# Nanobody design against the PH domain of human spectrin beta chain, non-erythrocytic 1

Target sequence: SAQMEGFLNRKHEWEAHNKKASSRSWHNVYCVINNQEMGFYKDAKTAASGIPYHSEVPVSLKEAVCEVALDYKKKKHVFKLRLNDGNEYLFQAKDDEEMNTWIQAISSAIS

Starting nanobody, numbered sequentially: EVQLVESGGGLVRAGGSLRLSCAASLRPFYDGITAMGWFRQDPGKEREFVAAISWSDGETSYPDSVKGRFTISKDNARNAVYLQMNNLKPEDTAVYYCAVRVFDSKYGIRMTYWGQGTQVTVSS

All structures and binding outcomes here are computed predictions, and none has been measured.

## Variant 1

With Y to L at position 107 and T to Q at 112, the binder is expected to bind much less tightly. Both positions are in CDR3. Binder Y107 packs against target K94, D95, E97 and E98 and hydrogen-bonds to the first three, while binder T112 bonds to the backbone of target A2 and Q3. Leucine lacks tyrosine's ring and hydroxyl, which may explain why no reliable pose emerges. The starting design remains the current lead, the basis for each variant until displaced.

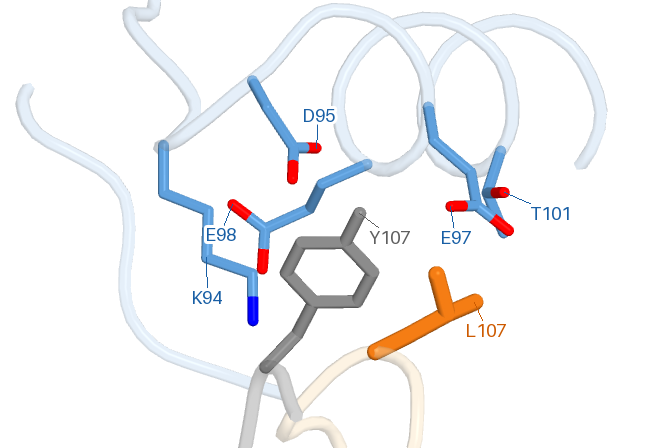
Y to L at 107 beside target K94, D95, E97 and E98, with the old side chain gray, the new orange and the target blue. Each close-up shows one of several predicted models, with close polar atoms joined by dashes; the discussion ignores those that don't recur across predictions.

## Variant 2

Substituting R to V at 101, Y to H at 107 and I to K at 109 sharply reduces predicted affinity. The complex cannot be modelled confidently. Valine cannot reproduce binder R101's salt bridge to target E5, and lysine brings charge near the hydrophobic target residues M4 and W102.

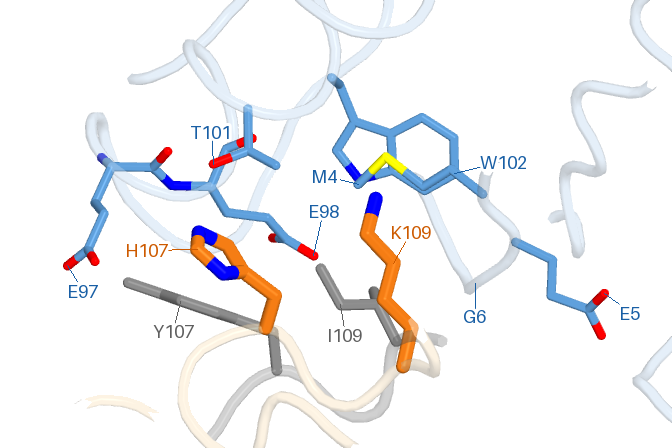
Y to H at 107 and I to K at 109, overlaid on the lead's pose near target M4, E97 and W102.

## Variant 3

F to S at 29 with D to L at 31 earns a flag for a predicted affinity gain. Neither CDR1 position holds a steady target contact before or after, but binder Y30, between them, gains a hydrogen bond to target E97. The effect may come indirectly through loop shape. This becomes the current lead.

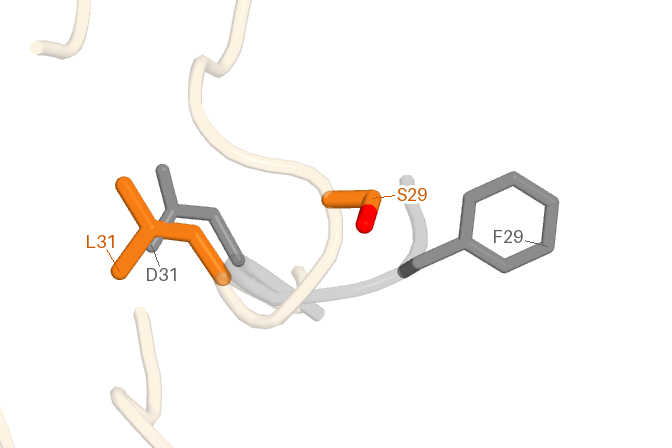
F to S at 29 and D to L at 31, with no target residue close enough to draw.

## Variant 4

R to Y at 110 with T to Q at 112 seems, in the model, to diminish affinity greatly. In the lead, these residues pair backbone to backbone with target strand residues E5 and Q3. Tyrosine removes a positive charge beside acidic E5, possibly contributing to the uncertain pose.

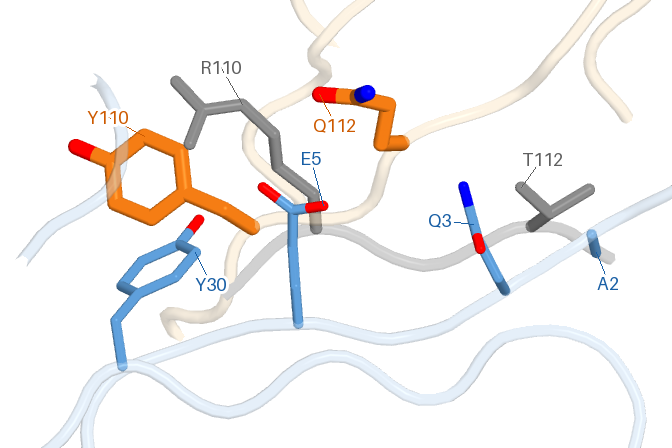
R to Y at 110 and T to Q at 112 near target A2, Q3, E5 and Y30.

## Variant 5

With Y to H at 107 and I to T at 109, the binder is expected to bind far more weakly. No dependable pose forms. Histidine has less reach than tyrosine, and threonine offers less nonpolar surface where binder I109 rests against target M4 and W102.

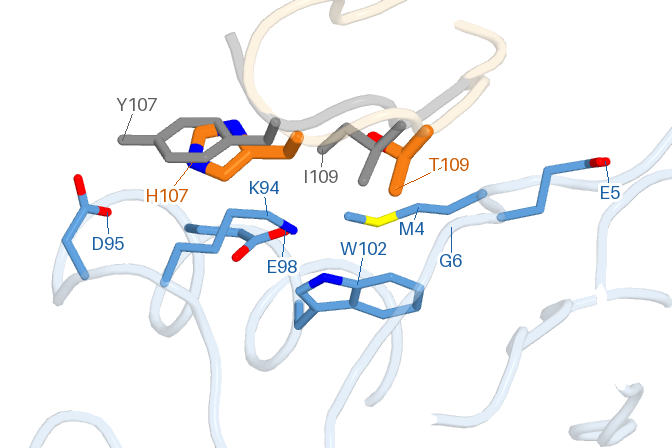
Y to H at 107 and I to T at 109, overlaid on the lead's pose near target M4, D95 and W102.

## Variant 6

Substituting Y to K at 107 and I to E at 109 greatly reduces predicted affinity. The binder's placement becomes uncertain. Lysine might seem suited to the acidic patch around target D95, but it sacrifices ring packing, while glutamate puts charge against target M4 and W102.

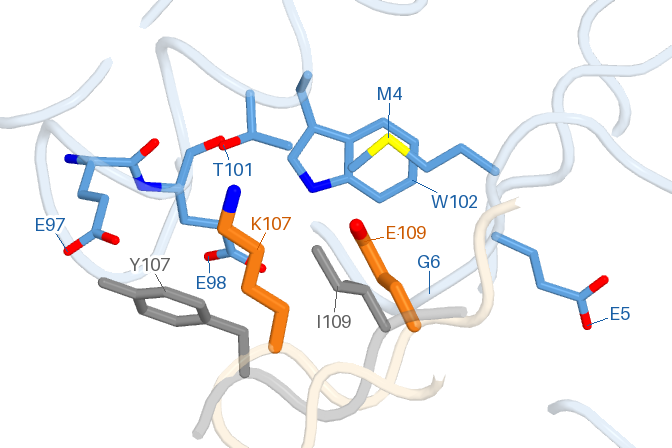
Y to K at 107 and I to E at 109, overlaid on the lead's pose near target M4, E98 and W102.

## Variant 7

Y to W at 107 with T to S at 112 is flagged for a large predicted affinity loss. Both substitutions are conservative, yet no convincing pose remains. Tryptophan is bulkier and lacks tyrosine's hydroxyl, so aromatic character alone may be insufficient.

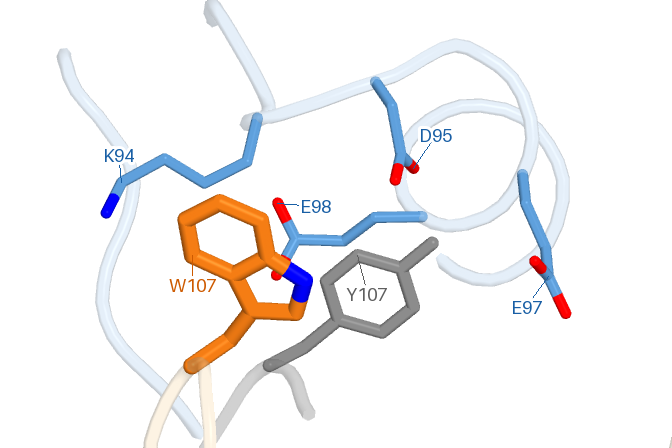
Y to W at 107 beside target K94, D95, E97 and E98.

## Variant 8

S to D at 54 with R to S at 110 seems to diminish modelled affinity severely. Position 54, in CDR2, stays clear of the target. Binder S110 keeps the backbone bond to target E5 but loses arginine's packing there. Binder R101 now packs against E5, and binder Y30 loses its bond to target E97. Backbone pairing alone appears inadequate.

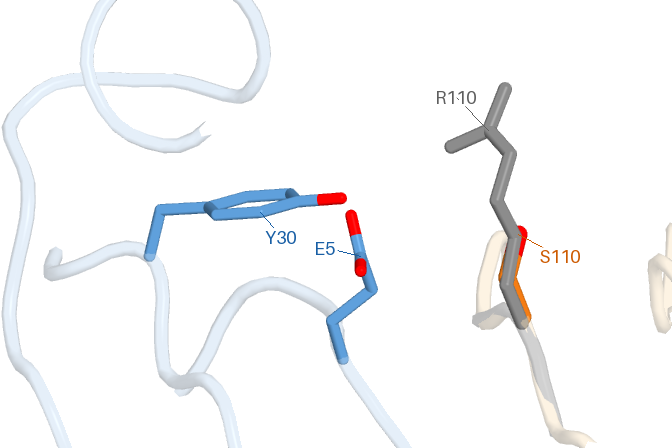
R to S at 110 near target E5 and Y30.

## Variant 9

With R to Q at 101, G to S at 108 and I to P at 109, the binder is expected to bind much less tightly. The pose is unresolved. Glutamine cannot form a salt bridge with target E5, and replacing flexible glycine while adding rigid proline may distort CDR3.

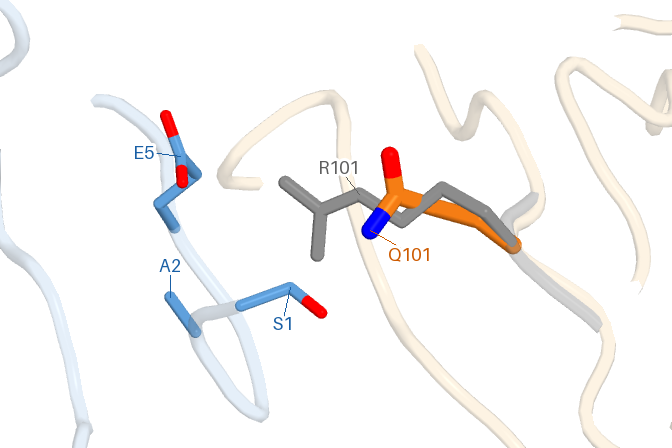
R to Q at 101, overlaid on the lead's pose near target S1, A2 and E5.

## Variant 10

Substituting Y to E at 30 and Y to K at 107 strongly reduces predicted affinity. Both binder tyrosines hydrogen-bond to target E97 in the lead, and glutamate at 30 could instead repel it. No trustworthy pose results.

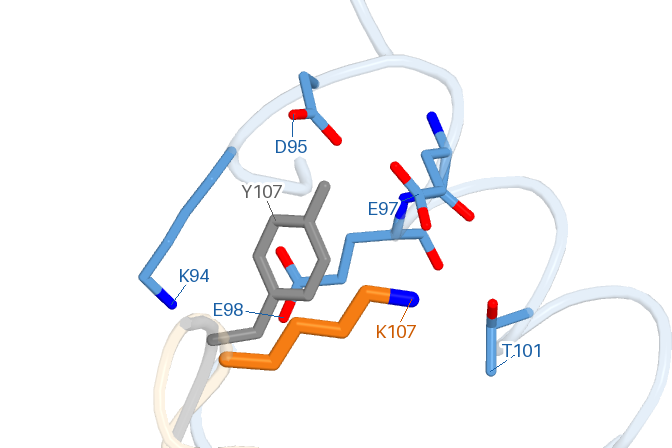
Y to K at 107, overlaid on the lead's pose near target D95, E97 and E98.

## Variant 11

Y to W at 107 with T to E at 112 draws a flag for a steep predicted affinity drop. The model finds no credible arrangement. Tryptophan's bulk may be responsible, or the added negative charge near the strand carrying target E5.

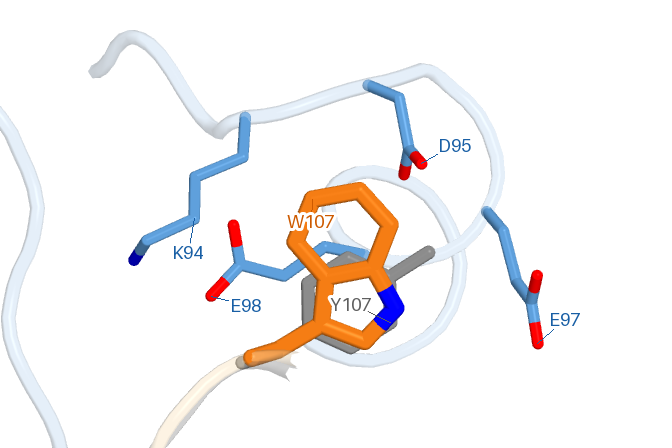
Y to W at 107, overlaid on the lead's pose near target K94, D95 and E97.

## Variant 12

I to L at 109, R to V at 110 and T to H at 112 together seem to diminish computed affinity drastically. Leucine stays hydrophobic beside target M4 and W102, but valine lacks arginine's reach along target E5, and histidine replaces the hydroxyl bonded to target A2. Without a reliable pose, the cause remains open.

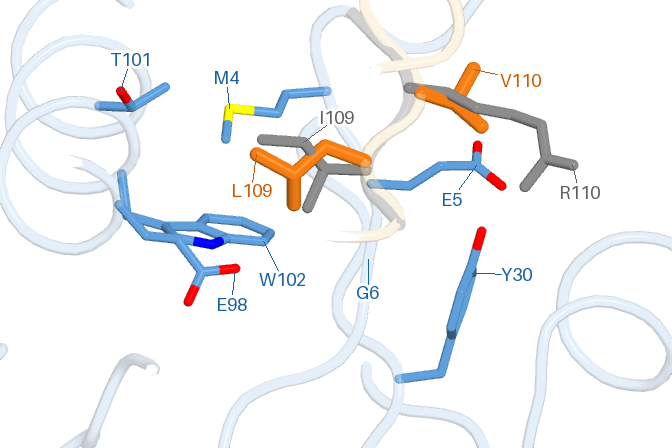
I to L at 109 and R to V at 110 near target M4, E5 and W102.

## Variant 13

With R to L at 101 and T to Y at 112, the binder is expected to bind far less tightly. Both original side chains hydrogen-bond to the backbone of target A2. Leucine cannot bond there or to target E5, and tyrosine may be too bulky. The binding geometry is left uncertain.

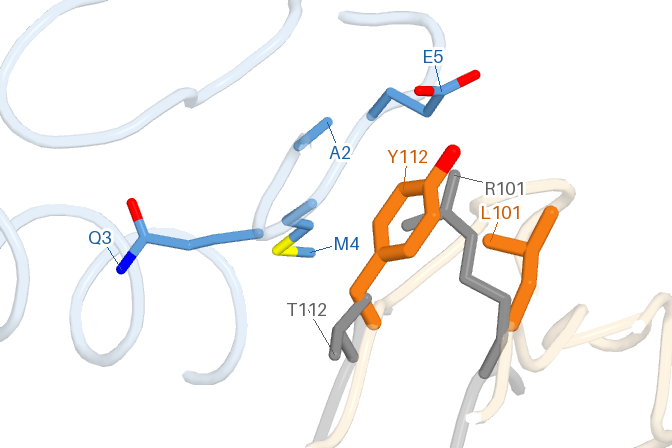
R to L at 101 and T to Y at 112 near target A2, Q3 and E5.

## Variant 14

Substituting T to I at 34 and T to R at 112 enhances predicted affinity. Binder R112 keeps the backbone pairing with target Q3 and trades the A2 bond for hydrogen bonds to target S1. Binder R110 gains a salt bridge to target E5, while binder R101 loses its A2 bond. Arginine's reach plausibly helps, though I34 in CDR1, without steady target contact, could contribute indirectly. This becomes the current lead.

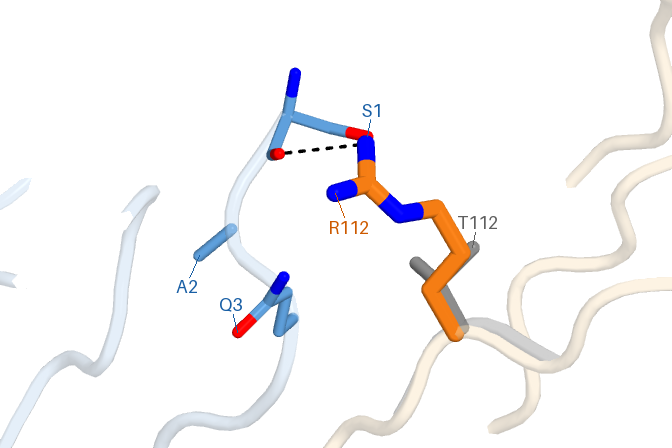
T to R at 112 near target S1, A2 and Q3.

## Variant 15

S to H at 29, R to Y at 110 and R to T at 112 raise a flag for a major predicted affinity loss. Binder S29 has no steady contact, but the two arginines engage target S1, Q3, E5 and Y30. Removing both plausibly explains the unsettled pose.

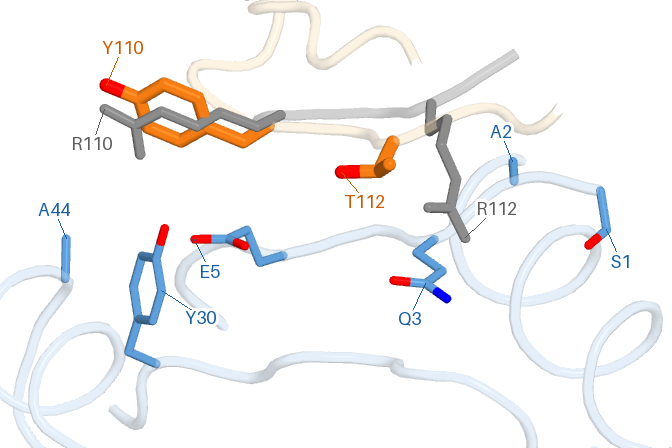
R to Y at 110 and R to T at 112 near target S1, Q3, E5 and Y30.

## Variant 16

E to S at 59, G to E at 108 and R to K at 110 seem to enhance modelled affinity. Binder K110 keeps the backbone bond and packing with target E5 but loses the salt bridge and the bond to target Y30. Binder E108 only grazes target G6, and S59 in CDR2 makes no steady contact. These contacts do not explain the gain. This becomes the current lead.

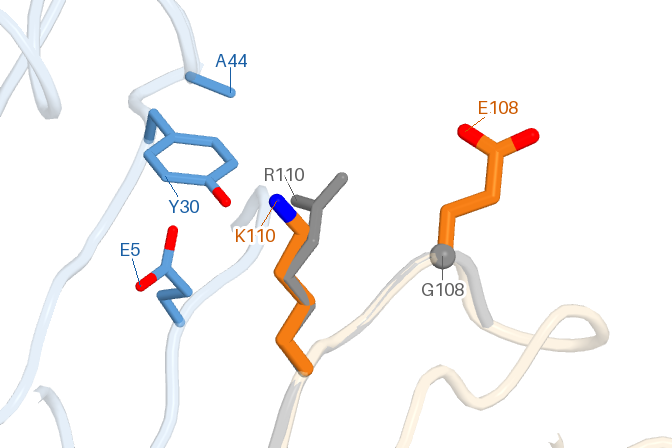
G to E at 108 and R to K at 110 near target E5, Y30 and A44.

## Variant 17

With I to H at 109 and K to N at 110, the binder is expected to bind much more weakly. Where isoleucine made only glancing contact, binder H109 packs against target M4, E98 and W102 and hydrogen-bonds to the latter two. Binder N110 retains the contacts with target E5, and binder Y30 bonds to target E97. However, binder Y107 loses its backbone bond to target K94. That loss, or the missing positive charge, may outweigh the additions.

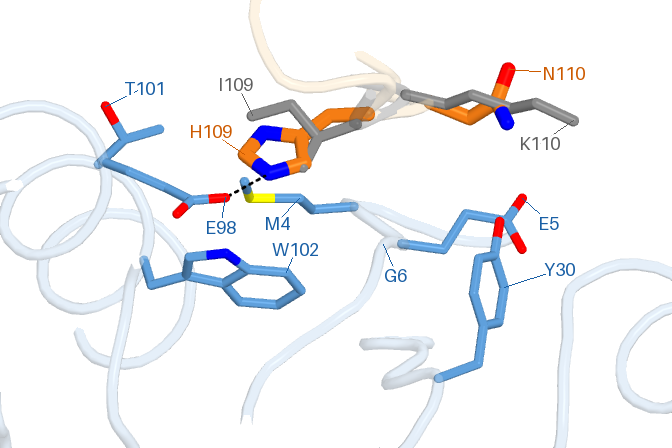
I to H at 109 and K to N at 110 near target M4, E5, E98 and W102.

## Variant 18

Substituting Y to E at 107, K to I at 110 and R to H at 112 markedly reduces predicted affinity. Glutamate faces acidic target D95, E97 and E98, while the long basic side chains along target Q3 and E5 disappear. No well-defined pose survives.

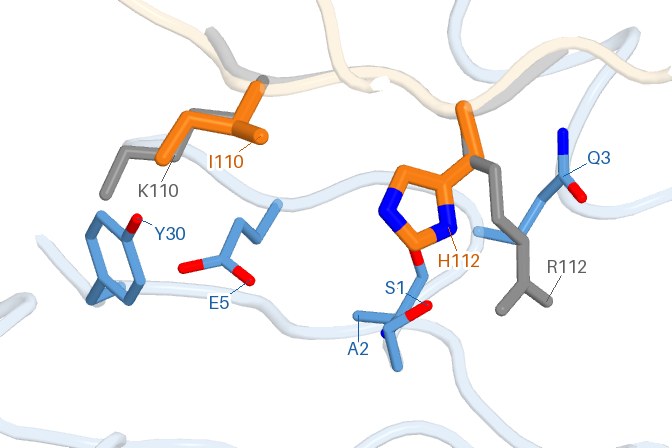
K to I at 110 and R to H at 112, overlaid on the lead's pose near target S1, Q3 and E5.

## Variant 19

P to Y at 28, K to F at 110 and M to F at 111 are flagged for a large predicted affinity loss. Binder P28 has no steady contact, and M111 only brushes target Q3, M4 and T101. Losing the charge beside target E5, or crowding the strand with rings, may account for the indeterminate pose.

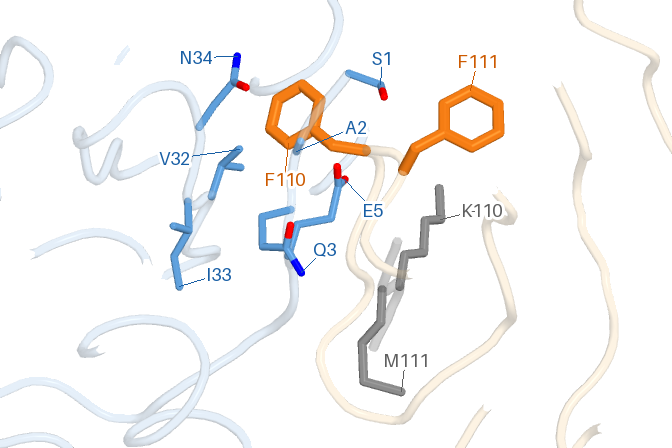
K to F at 110 and M to F at 111, overlaid on the lead's pose near target Q3, E5 and V32.

## What the predictions favor

Variant 16 is the best design overall, with a confidently modelled interface and much stronger predicted binding than the start. It carries the substitutions of variants 3, 14 and 16.

Final sequence: EVQLVESGGGLVRAGGSLRLSCAASLRPSYLGIIAMGWFRQDPGKEREFVAAISWSDGSTSYPDSVKGRFTISKDNARNAVYLQMNNLKPEDTAVYYCAVRVFDSKYEIKMRYWGQGTQVTVSS

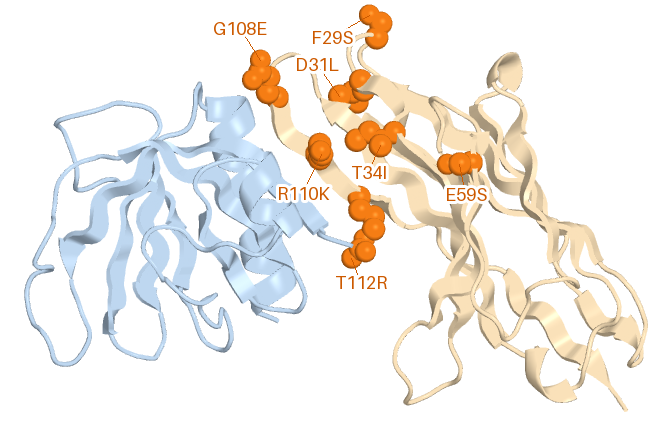
The final complex, with target pale blue, binder pale orange and substituted side chains as orange spheres.

CDR3 carries the interface. Every variant combines substitutions, so individual preferences are inferences. At the target's acidic loop and helix, the predictions favor binder Y107, packed against K94, D95, E97 and E98, with binder K106 forming a salt bridge to E97.

Along the target's first strand, they favor backbone pairing supported by long basic side chains: binder K or R at 110 against E5, and R112 reaching S1 and Q3. They also favor keeping binder I109 near target M4 and W102, and binder R101, although the latter is not among the final contacts.

The predictions discourage replacing binder Y107, even with another aromatic, removing the positive charge at 110, or putting polar residues at 109. Extra contacts alone do not guarantee better predicted binding.